Interviewer: What surface does this minibinder cover on Mycobacterium tuberculosis adenylate kinase?

The target is: MRVLLLGPPGAGKGTQAVKLAEKLGIPQISTGELFRRNIEEGTKLGVEAKRYLDAGDLVPSDLTNELVDDRLNNPDAANGFILDGYPRSVEQAKALHEMLERRGTDIDAVLEFRVSEEVLLERLKGRGRADDTDDVILNRMKVYRDETAPLLEYYRDQLKTVDAVGTMDEVFARALRALGK

The starting binder is: SLEAISEILIFFILNMPNMSPEEAREVIELFFELVREVLEDEEASEEEKKRARNHINYMYMFMESYESDFLGLQ

Folding the sequences together gives this model.
């Protein structure tokens, strides 16, 4: 089973990715971990990515696409995966489709973790008081909405909505039900 | 400064698997304090503010990855 996770920051998406991967017996592929590992190891892609991060520039989609494409070549991903943090644009979603098409497969489901802005603000303030200025939080939510709206349309036929309000176990049970598990 | 912001971000990225929840919170708090200083500085250019906002987006992405490693506890 090949699953994408969508959700705003603070929705608990990363924790759910780990839980789903363990339950389904498939790897969790996090773009954050791909960046960390490549930067730490000093790979060609890691050195290039770090240059953009140091400068405060956005990492080009081609570079992120290459990180993901390379990870999908690992035999542990051949029979499925939980992909977290990618794609983040329709351009990346199309690149992902081409990656999977070359491998004779496709995405089975897209889980959208939903949480209201009000609940999300409470979560973010509770974990990091330094990021609780209205301008910072509101800007991040705007960026998320702008990035995600086109993705929801692109993946409309595979989309499953999951209410992200509740305990981690409650949300996990909803995510499993959304996948038919 | 932008340099300090990027240094804290890279530090968080490289060390997040080995941070306690309290250590991570302190690093994240410092990161956002530095970002706020740039965004609230009337003398900061639009380019500087744009770069600070790019760093915010990356910090949130890495916080989500960190969350999976240690916030799985209820």
């Amino acid at each position: 089973m090949r699953v994408l996770l969508l959700g705003p920051p603070g929705a608990g998406k990363g924790t759910q990715a780990v839980k789903l991967a363990e339950k389904l017996g498939i790897p969790q592929i996090s773009t954050g971990e791909l960046f960390r590992r490549n930067i730490e190891e000093g790979t060609k892609l890691g050195v290039e990515a770090k240059r953009y991060l140091d400068a405060g520039d956005l990492v080009p989609s081609d570079l992120t696409n290459e990180l993901v494409d390379d990870r999908l070549n690992n035999p542990d991903a051949a029979n499925g995966f939980i992909l977290d943090g990618y794609p983040r644009s329709v351009e990346q979603a199309k690149a992902l489709h081409e990656m999977l098409e070359r491998r004779g497969t496709d995405i089975d489901a897209v889980l959208e973790f939903r949480v209201s802005e009000e609940v999300l603000l409470e979560r973010l303030k509770g974990r990091g008081r330094a990021d609780d200025t209205d301008d910072v939080i509101l800007n991040r939510m705007k960026v998320y909405r702008d990035e995600t709206a086109p993705l929801l349309e692109y993946y409309r036929d595979q989309l499953k909505t999951v209410d992200a309000v509740g305990t981690m176990d409650e949300v996990f049970a909803r995510a499993l039900r959304a996948l038919g598990k | 400064s932008l340099e300090a912001i990027s240094e804290i971000l890279i530090f968080f990225i490289l060390n997040m698997p080995n941070m306690s929840p309290e250590e991570a919170r302190e690093v994240i708090e410092l990161f956002f304090e530095l970002v706020r200083e740039v965004l609230e500085d009337e003398e900061a250019s639009e380019e500087e503010k744009k770069r600070a906002r790019n760093h915010i987006n990356y910090m949130y992405m890495f916080m989500e990855s960190y969350e999976s490693d240690f916030l799985g506890l209820q």

Designer: Its first and third helices cover a patch running from S30 to V59, and the third also reaches K13, G14 and R140. Names like these always mean target residues; binder residues go by position. All structures and verdicts on binding here come from computation, not measurement.

Interviewer: The first mutant has R to W at position 25, R to L at 51, I to Y at 56 and Q to M at 74. Only 51 starts with steady contacts, including a salt bridge to D57. What happens?

Designer: It scores level with the parent, the best design so far, which stays. The bridge goes, while the other three reach R127, R129 and V136, perhaps compensating.

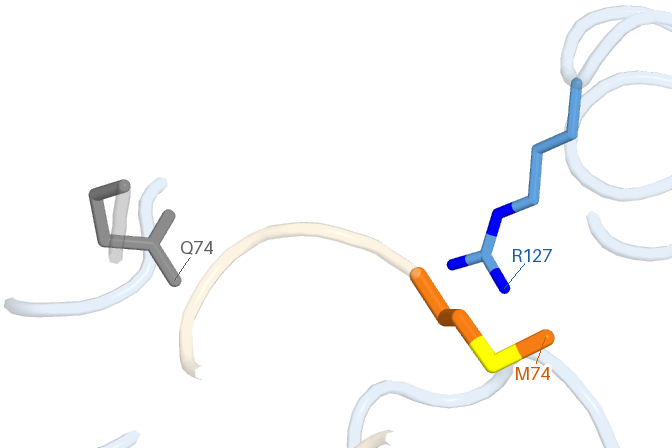
Q to M at position 74 beside R127, with the old side chain overlaid in gray, the new one orange and the target blue. Throughout, dashed lines are the polar contacts of just the one model drawn; a bond that most other predictions lack is treated as absent in the text.

Interviewer: Next come N to T at 54, I to W at 56, E to Y at 64 and S to Q at 68. In the parent, 54 touches G56 and L58, 64 pairs with K13, and 68 meets G14.

Designer: This scores below the parent. The binder shifts, and although tyrosine reaches P9 and L124, losing the K13 and G14 contacts may cost more.

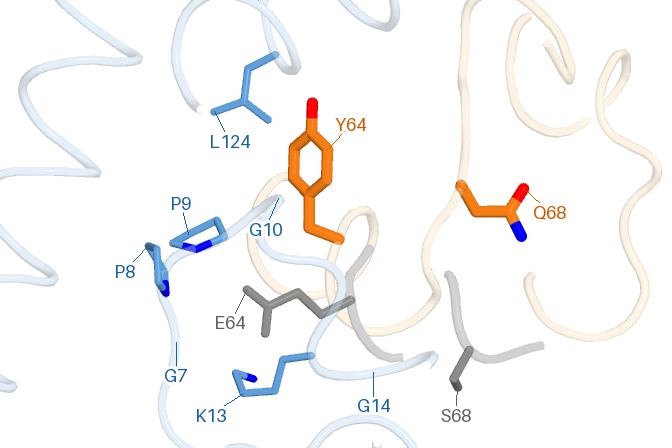
E to Y at 64 and S to Q at 68, near P9, K13 and G14.

Interviewer: What about D to M at 69, a third-helix position without a steady partner?

Designer: It is predicted to stabilize the complex and is carried forward. Methionine only grazes E33, so the benefit may come from removing a negative charge near that glutamate.

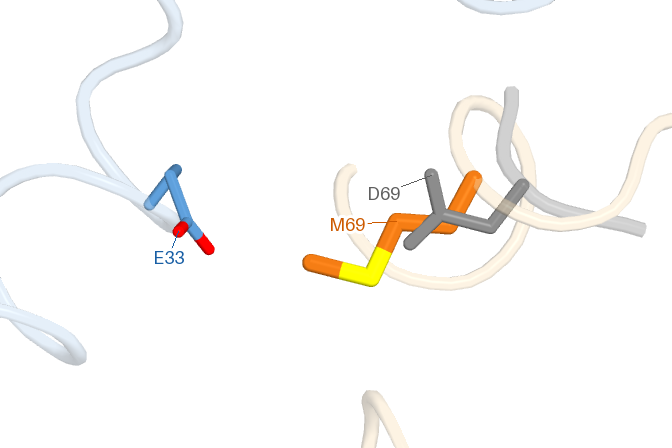
D to M at 69, beside E33.

Interviewer: And I to W at 28, which brushes R129, with N to T at 54, which hydrogen-bonds to the G56 backbone?

Designer: The pair is predicted to be harmful. Tryptophan finds little to hold, and threonine loses that hydrogen bond. Threonine kept it in the earlier low-scoring mutant, though, so the cause is uncertain.

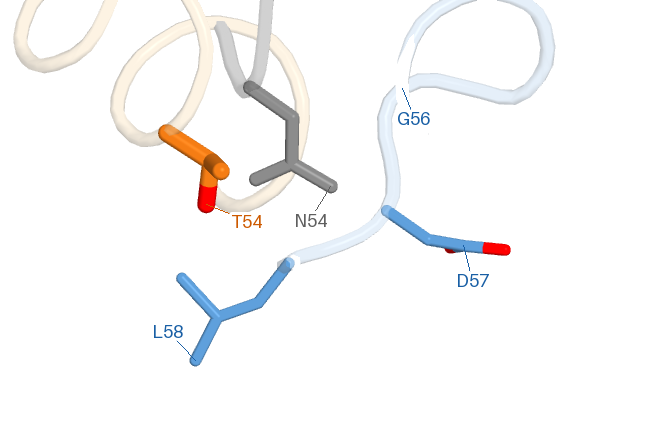
N to T at 54, with G56, D57 and L58.

Interviewer: Two loop positions change: P to Y at 17, against R36, and Q to T at 74, at the interface's fringe.

Designer: The mutant scores below the parent. Tyrosine keeps R36 and adds a hydrogen bond to E33, but contacts with I39 and L58 disappear elsewhere. Proline's rigidity may help position the helices.

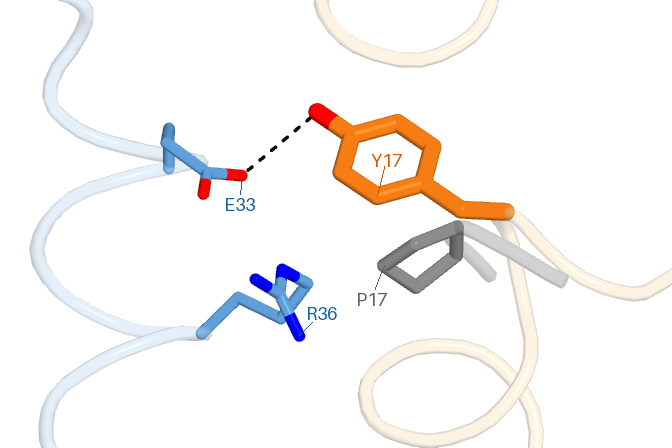
P to Y at 17, with E33 and R36.

Interviewer: Now take I to T at 13, L to D at 14, F to Q at 32 and R to I at 36. The first two cover R36, I39 and E40; the others lie by D131 and A130.

Designer: That scores far below the parent. Isoleucine at 36 gains contacts around V136, but the first helix loses much of its packing. Polar replacements probably suit that patch poorly, especially an acid near E40.

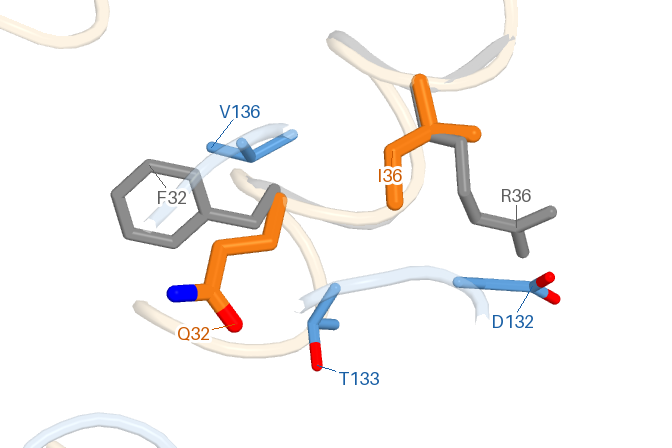
R to I at 36 and F to Q at 32, overlaid near D132, T133 and V136.

Interviewer: What of H to S at 55, Y to K at 60, M to S at 69 and L to W at 71? Their partners include L53, R140, E33 and T15, respectively.

Designer: They are predicted to destabilize the complex greatly. The binder moves; tryptophan reaches M168, but 55 loses its hydrogen bond to L53, and 60 and 69 disengage. Several losses may add up.

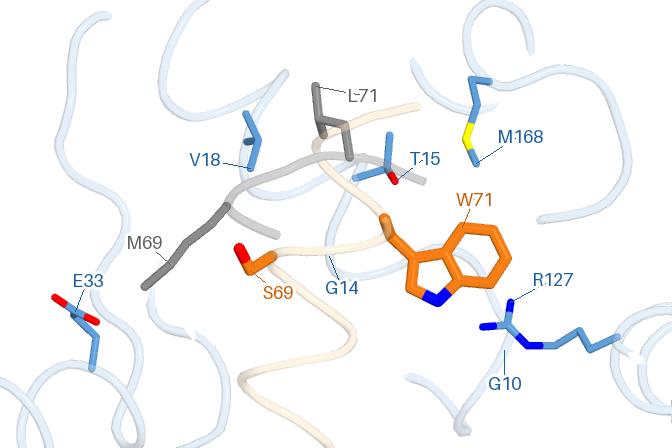
L to W at 71 and M to S at 69, with T15, V18, E33 and M168.

Interviewer: Suppose the second helix takes I to D at 28 and F to D at 32, where it skims R129 and rests on D131.

Designer: The predicted effect is harmful. Position 28 gains a salt bridge to R129, but both aspartates sit near D132, and repulsion plausibly outweighs it.

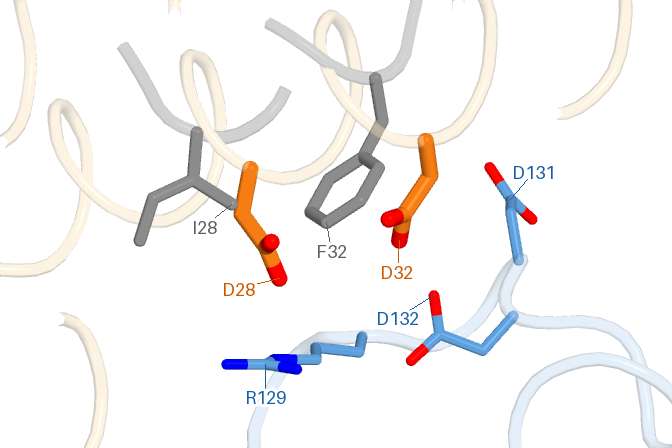
I to D at 28 and F to D at 32, with R129, D131 and D132.

Interviewer: How about S to H at 6 alone? Serine hydrogen-bonds to the D54 backbone.

Designer: It scores below the parent. Histidine also bonds to D54, but the binder shifts and loses first-helix contacts with K50 and I39. The ring may be too bulky.

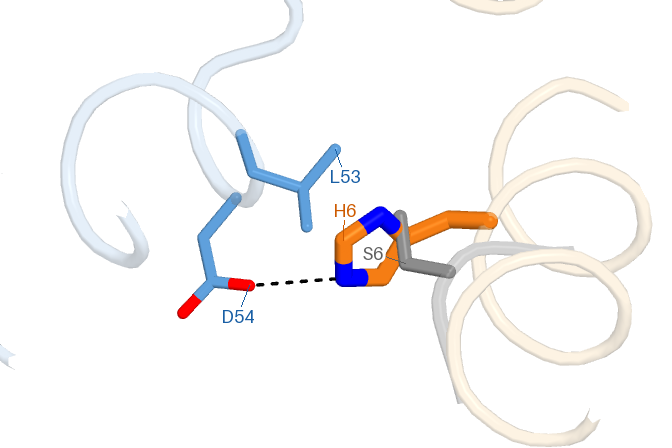
S to H at 6, beside L53 and D54.

Interviewer: Then there are H to F at 55, bonded to L53, and Y to R at 60, which contacts R127, D131 and R140.

Designer: Together they are predicted to be harmless, without improving on the parent. Phenylalanine lies along D54 to G56. Arginine pairs with D131 but sits near R140, so attraction and repulsion may cancel.

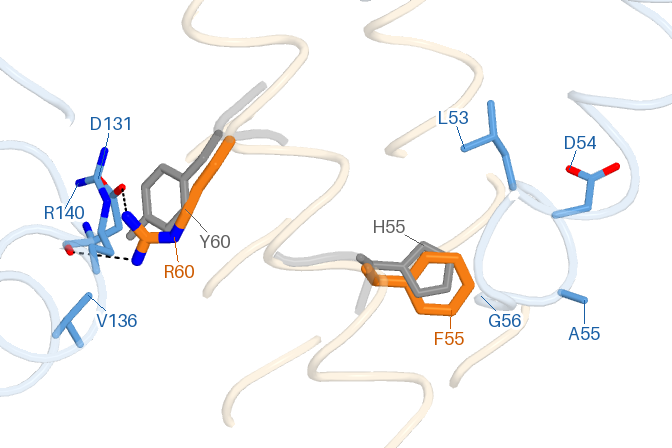
Y to R at 60 and H to F at 55, with L53 to G56, D131 and R140.

Interviewer: H to F at 55 returns with S to G at 1, I to L at 28 and F to Y at 32. Position 1 is free, 28 nearly so, and 32 touches D131.

Designer: The score is essentially unchanged. Tyrosine keeps D131 and adds A130, and phenylalanine packs as before, suggesting that packing can replace histidine's hydrogen bond.

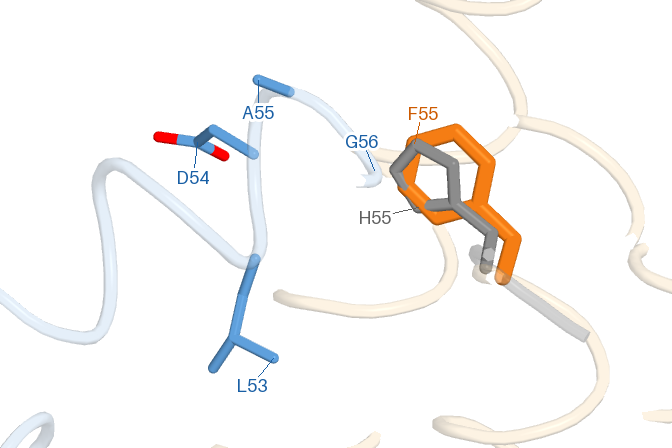
H to F at 55, beside L53 to G56.

Interviewer: What if F to Y at 32 comes with Y to Q at 60, F to Q at 70 and L to E at 71? Position 70 has no steady partner, while 71 covers T15 and V18.

Designer: That is predicted to destabilize the complex. In a shifted pose, glutamate bonds to T15, while glutamine at 60 keeps R140 but loses R127 and D131. Those losses may contribute, though nothing isolates them.

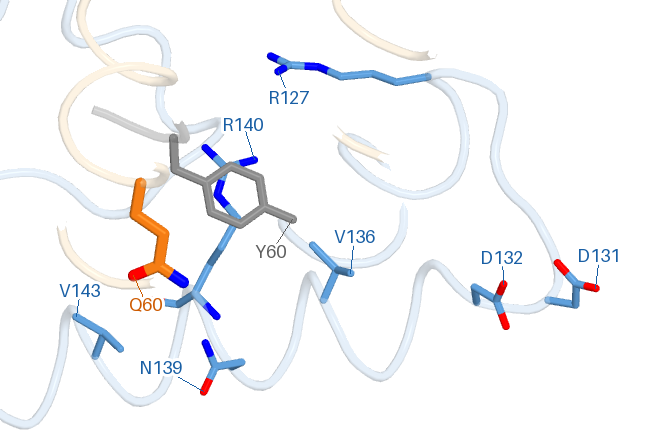
Y to Q at 60, with R127, D131, R140 and V143.

Interviewer: And L to Q at 71 alone, on that same T15 and V18 surface?

Designer: It scores about the same as the parent. Glutamine retains only T15, so the V18 contact seems dispensable.

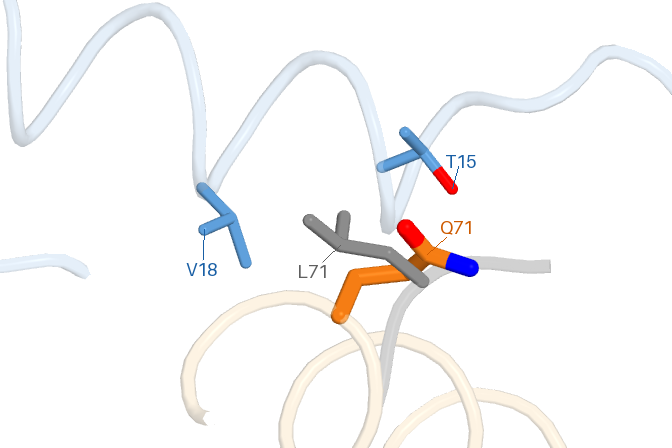
L to Q at 71, with T15 and V18.

Interviewer: Another mutant combines F to Y at 32 and L to E at 71 with E to K at 3, off the interface, and S to A at 6, on D54.

Designer: These are predicted to be harmless, and the parent stays. Alanine still meets D54, tyrosine covers A130 and D131, and 71 bonds to T15. This points toward 60 or 70 as the earlier problem.

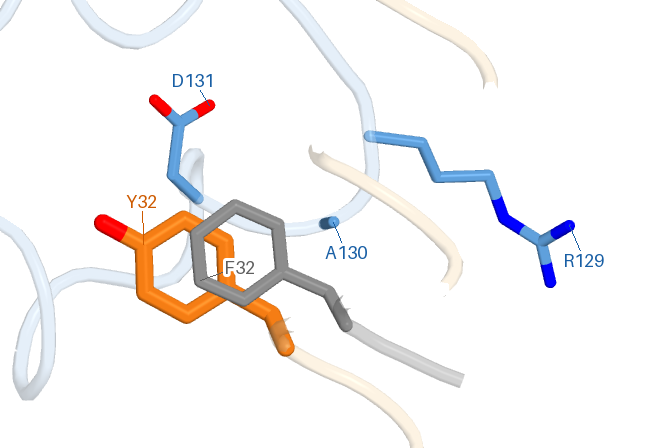
F to Y at 32, with R129, A130 and D131.

Interviewer: What does R to F at 51 do? Arginine bonds to A55, touches G56 and pairs with D57.

Designer: It leaves the score about level. The binder shifts and phenylalanine rests on A55 and G56. As with leucine, the salt bridge appears optional.

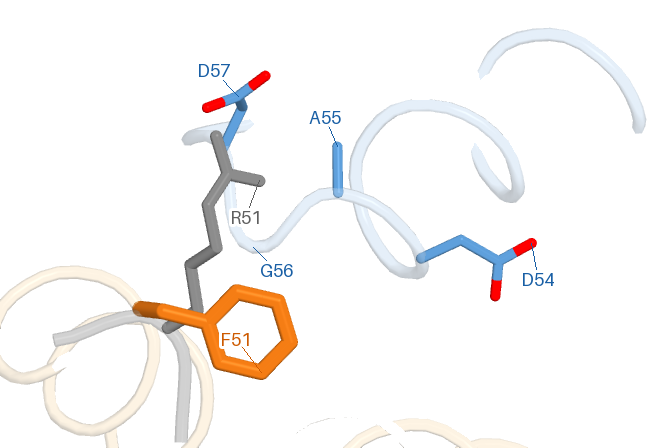
R to F at 51, beside D54 to D57.

Interviewer: And L to Y at 14, where leucine sits against I39 and E40?

Designer: Tyrosine is predicted to be harmful. It keeps E40 but leaves I39 as the pose changes. Alongside the aspartate mutant, this suggests a preference for a medium-sized hydrophobic side chain.

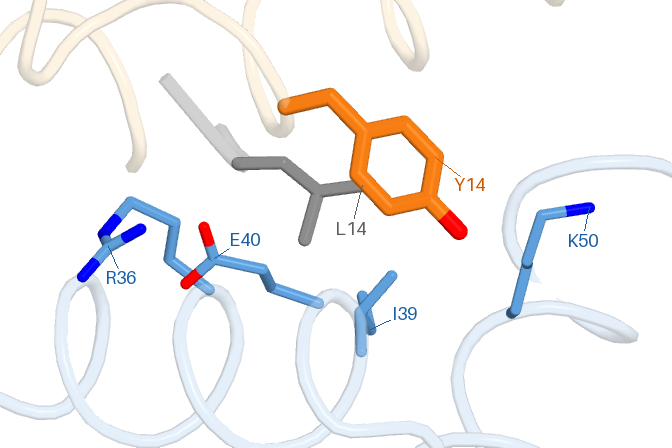
L to Y at 14, with R36, I39, E40 and K50.

Interviewer: Consider R to K at 51, the partner of D57, with M to F at 61, which touches T31 and F35.

Designer: This scores above the parent and replaces it. Lysine preserves arginine's contacts, while phenylalanine adds G32, G85 and R88, although 64 loses its bridge to K13. Fuller packing by the ring is a likely reason, but neither substitution appears alone.

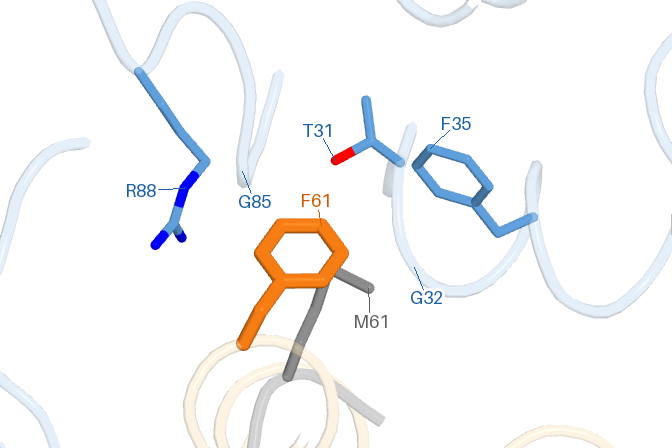
M to F at 61, among T31, G32, F35, G85 and R88.

Interviewer: On that parent come R to E at 25, S to T at 65, S to N at 68 and L to E at 71. Position 25 contacts G128 and R129, 68 meets G14, and 65 and 71 make only glancing contact.

Designer: The set is predicted to be helpful and is kept. Asparagine hydrogen-bonds to G14 and D84, and glutamate 71 to the G14 and T15 backbone. Position 65 rests on G32, 25 meets A130, and the K13 bridge returns. Backbone amides in this phosphate-binding region plausibly welcome oxygen acceptors, though the credit belongs to the group.

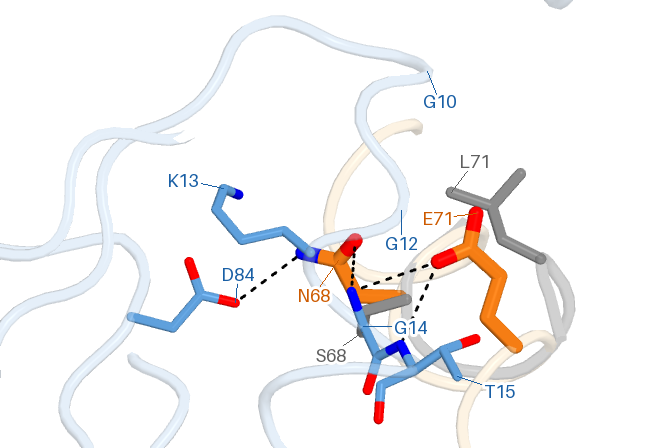
S to N at 68 and L to E at 71, with K13, G14, T15 and D84.

Interviewer: Which design is best overall?

Designer: That one, which scores far above the start and has a confidently predicted interface. It carries E at 25, K at 51, F at 61, T at 65, N at 68, M at 69 and E at 71.

Its sequence is: SLEAISEILIFFILNMPNMSPEEAEEVIELFFELVREVLEDEEASEEEKKKARNHINYMYFFMETYENMFEGLQ

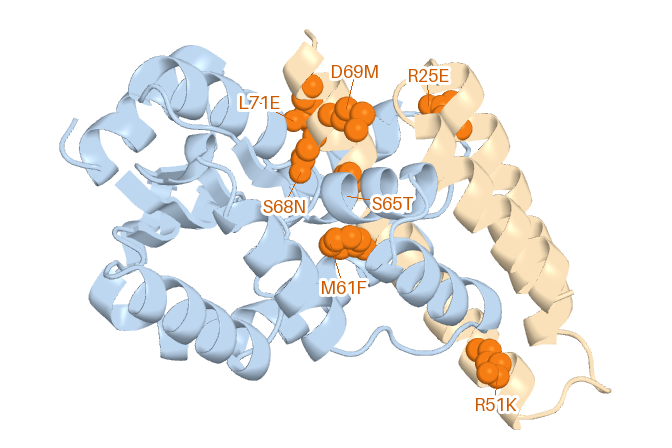
The final complex, with the target pale blue, the binder pale orange and side chains changed from the start as orange spheres.

Interviewer: So what does this target want from a binder?

Designer: The predictions favor a third helix that carries most of the interface: rings at 55 and 58 near L53 and G56, tyrosine or arginine at 60 by R140, and aromatics at 61 and 62 around G32. Further along, they favor glutamate at 64 for K13, methionine over aspartate at 69, and hydrogen-bonding side chains at 68 and 71 facing G14 and T15. Position 51 is tolerant.

On the first helix, they favor a small residue at 6 and aliphatic side chains at 10, 13 and 14, followed by proline at 17. They disfavor extra bulk at 6 or 14 and, judging from combined substitutions, polar residues at 13 and 14, acids near D132, and changes that strip contacts from 55 and 60.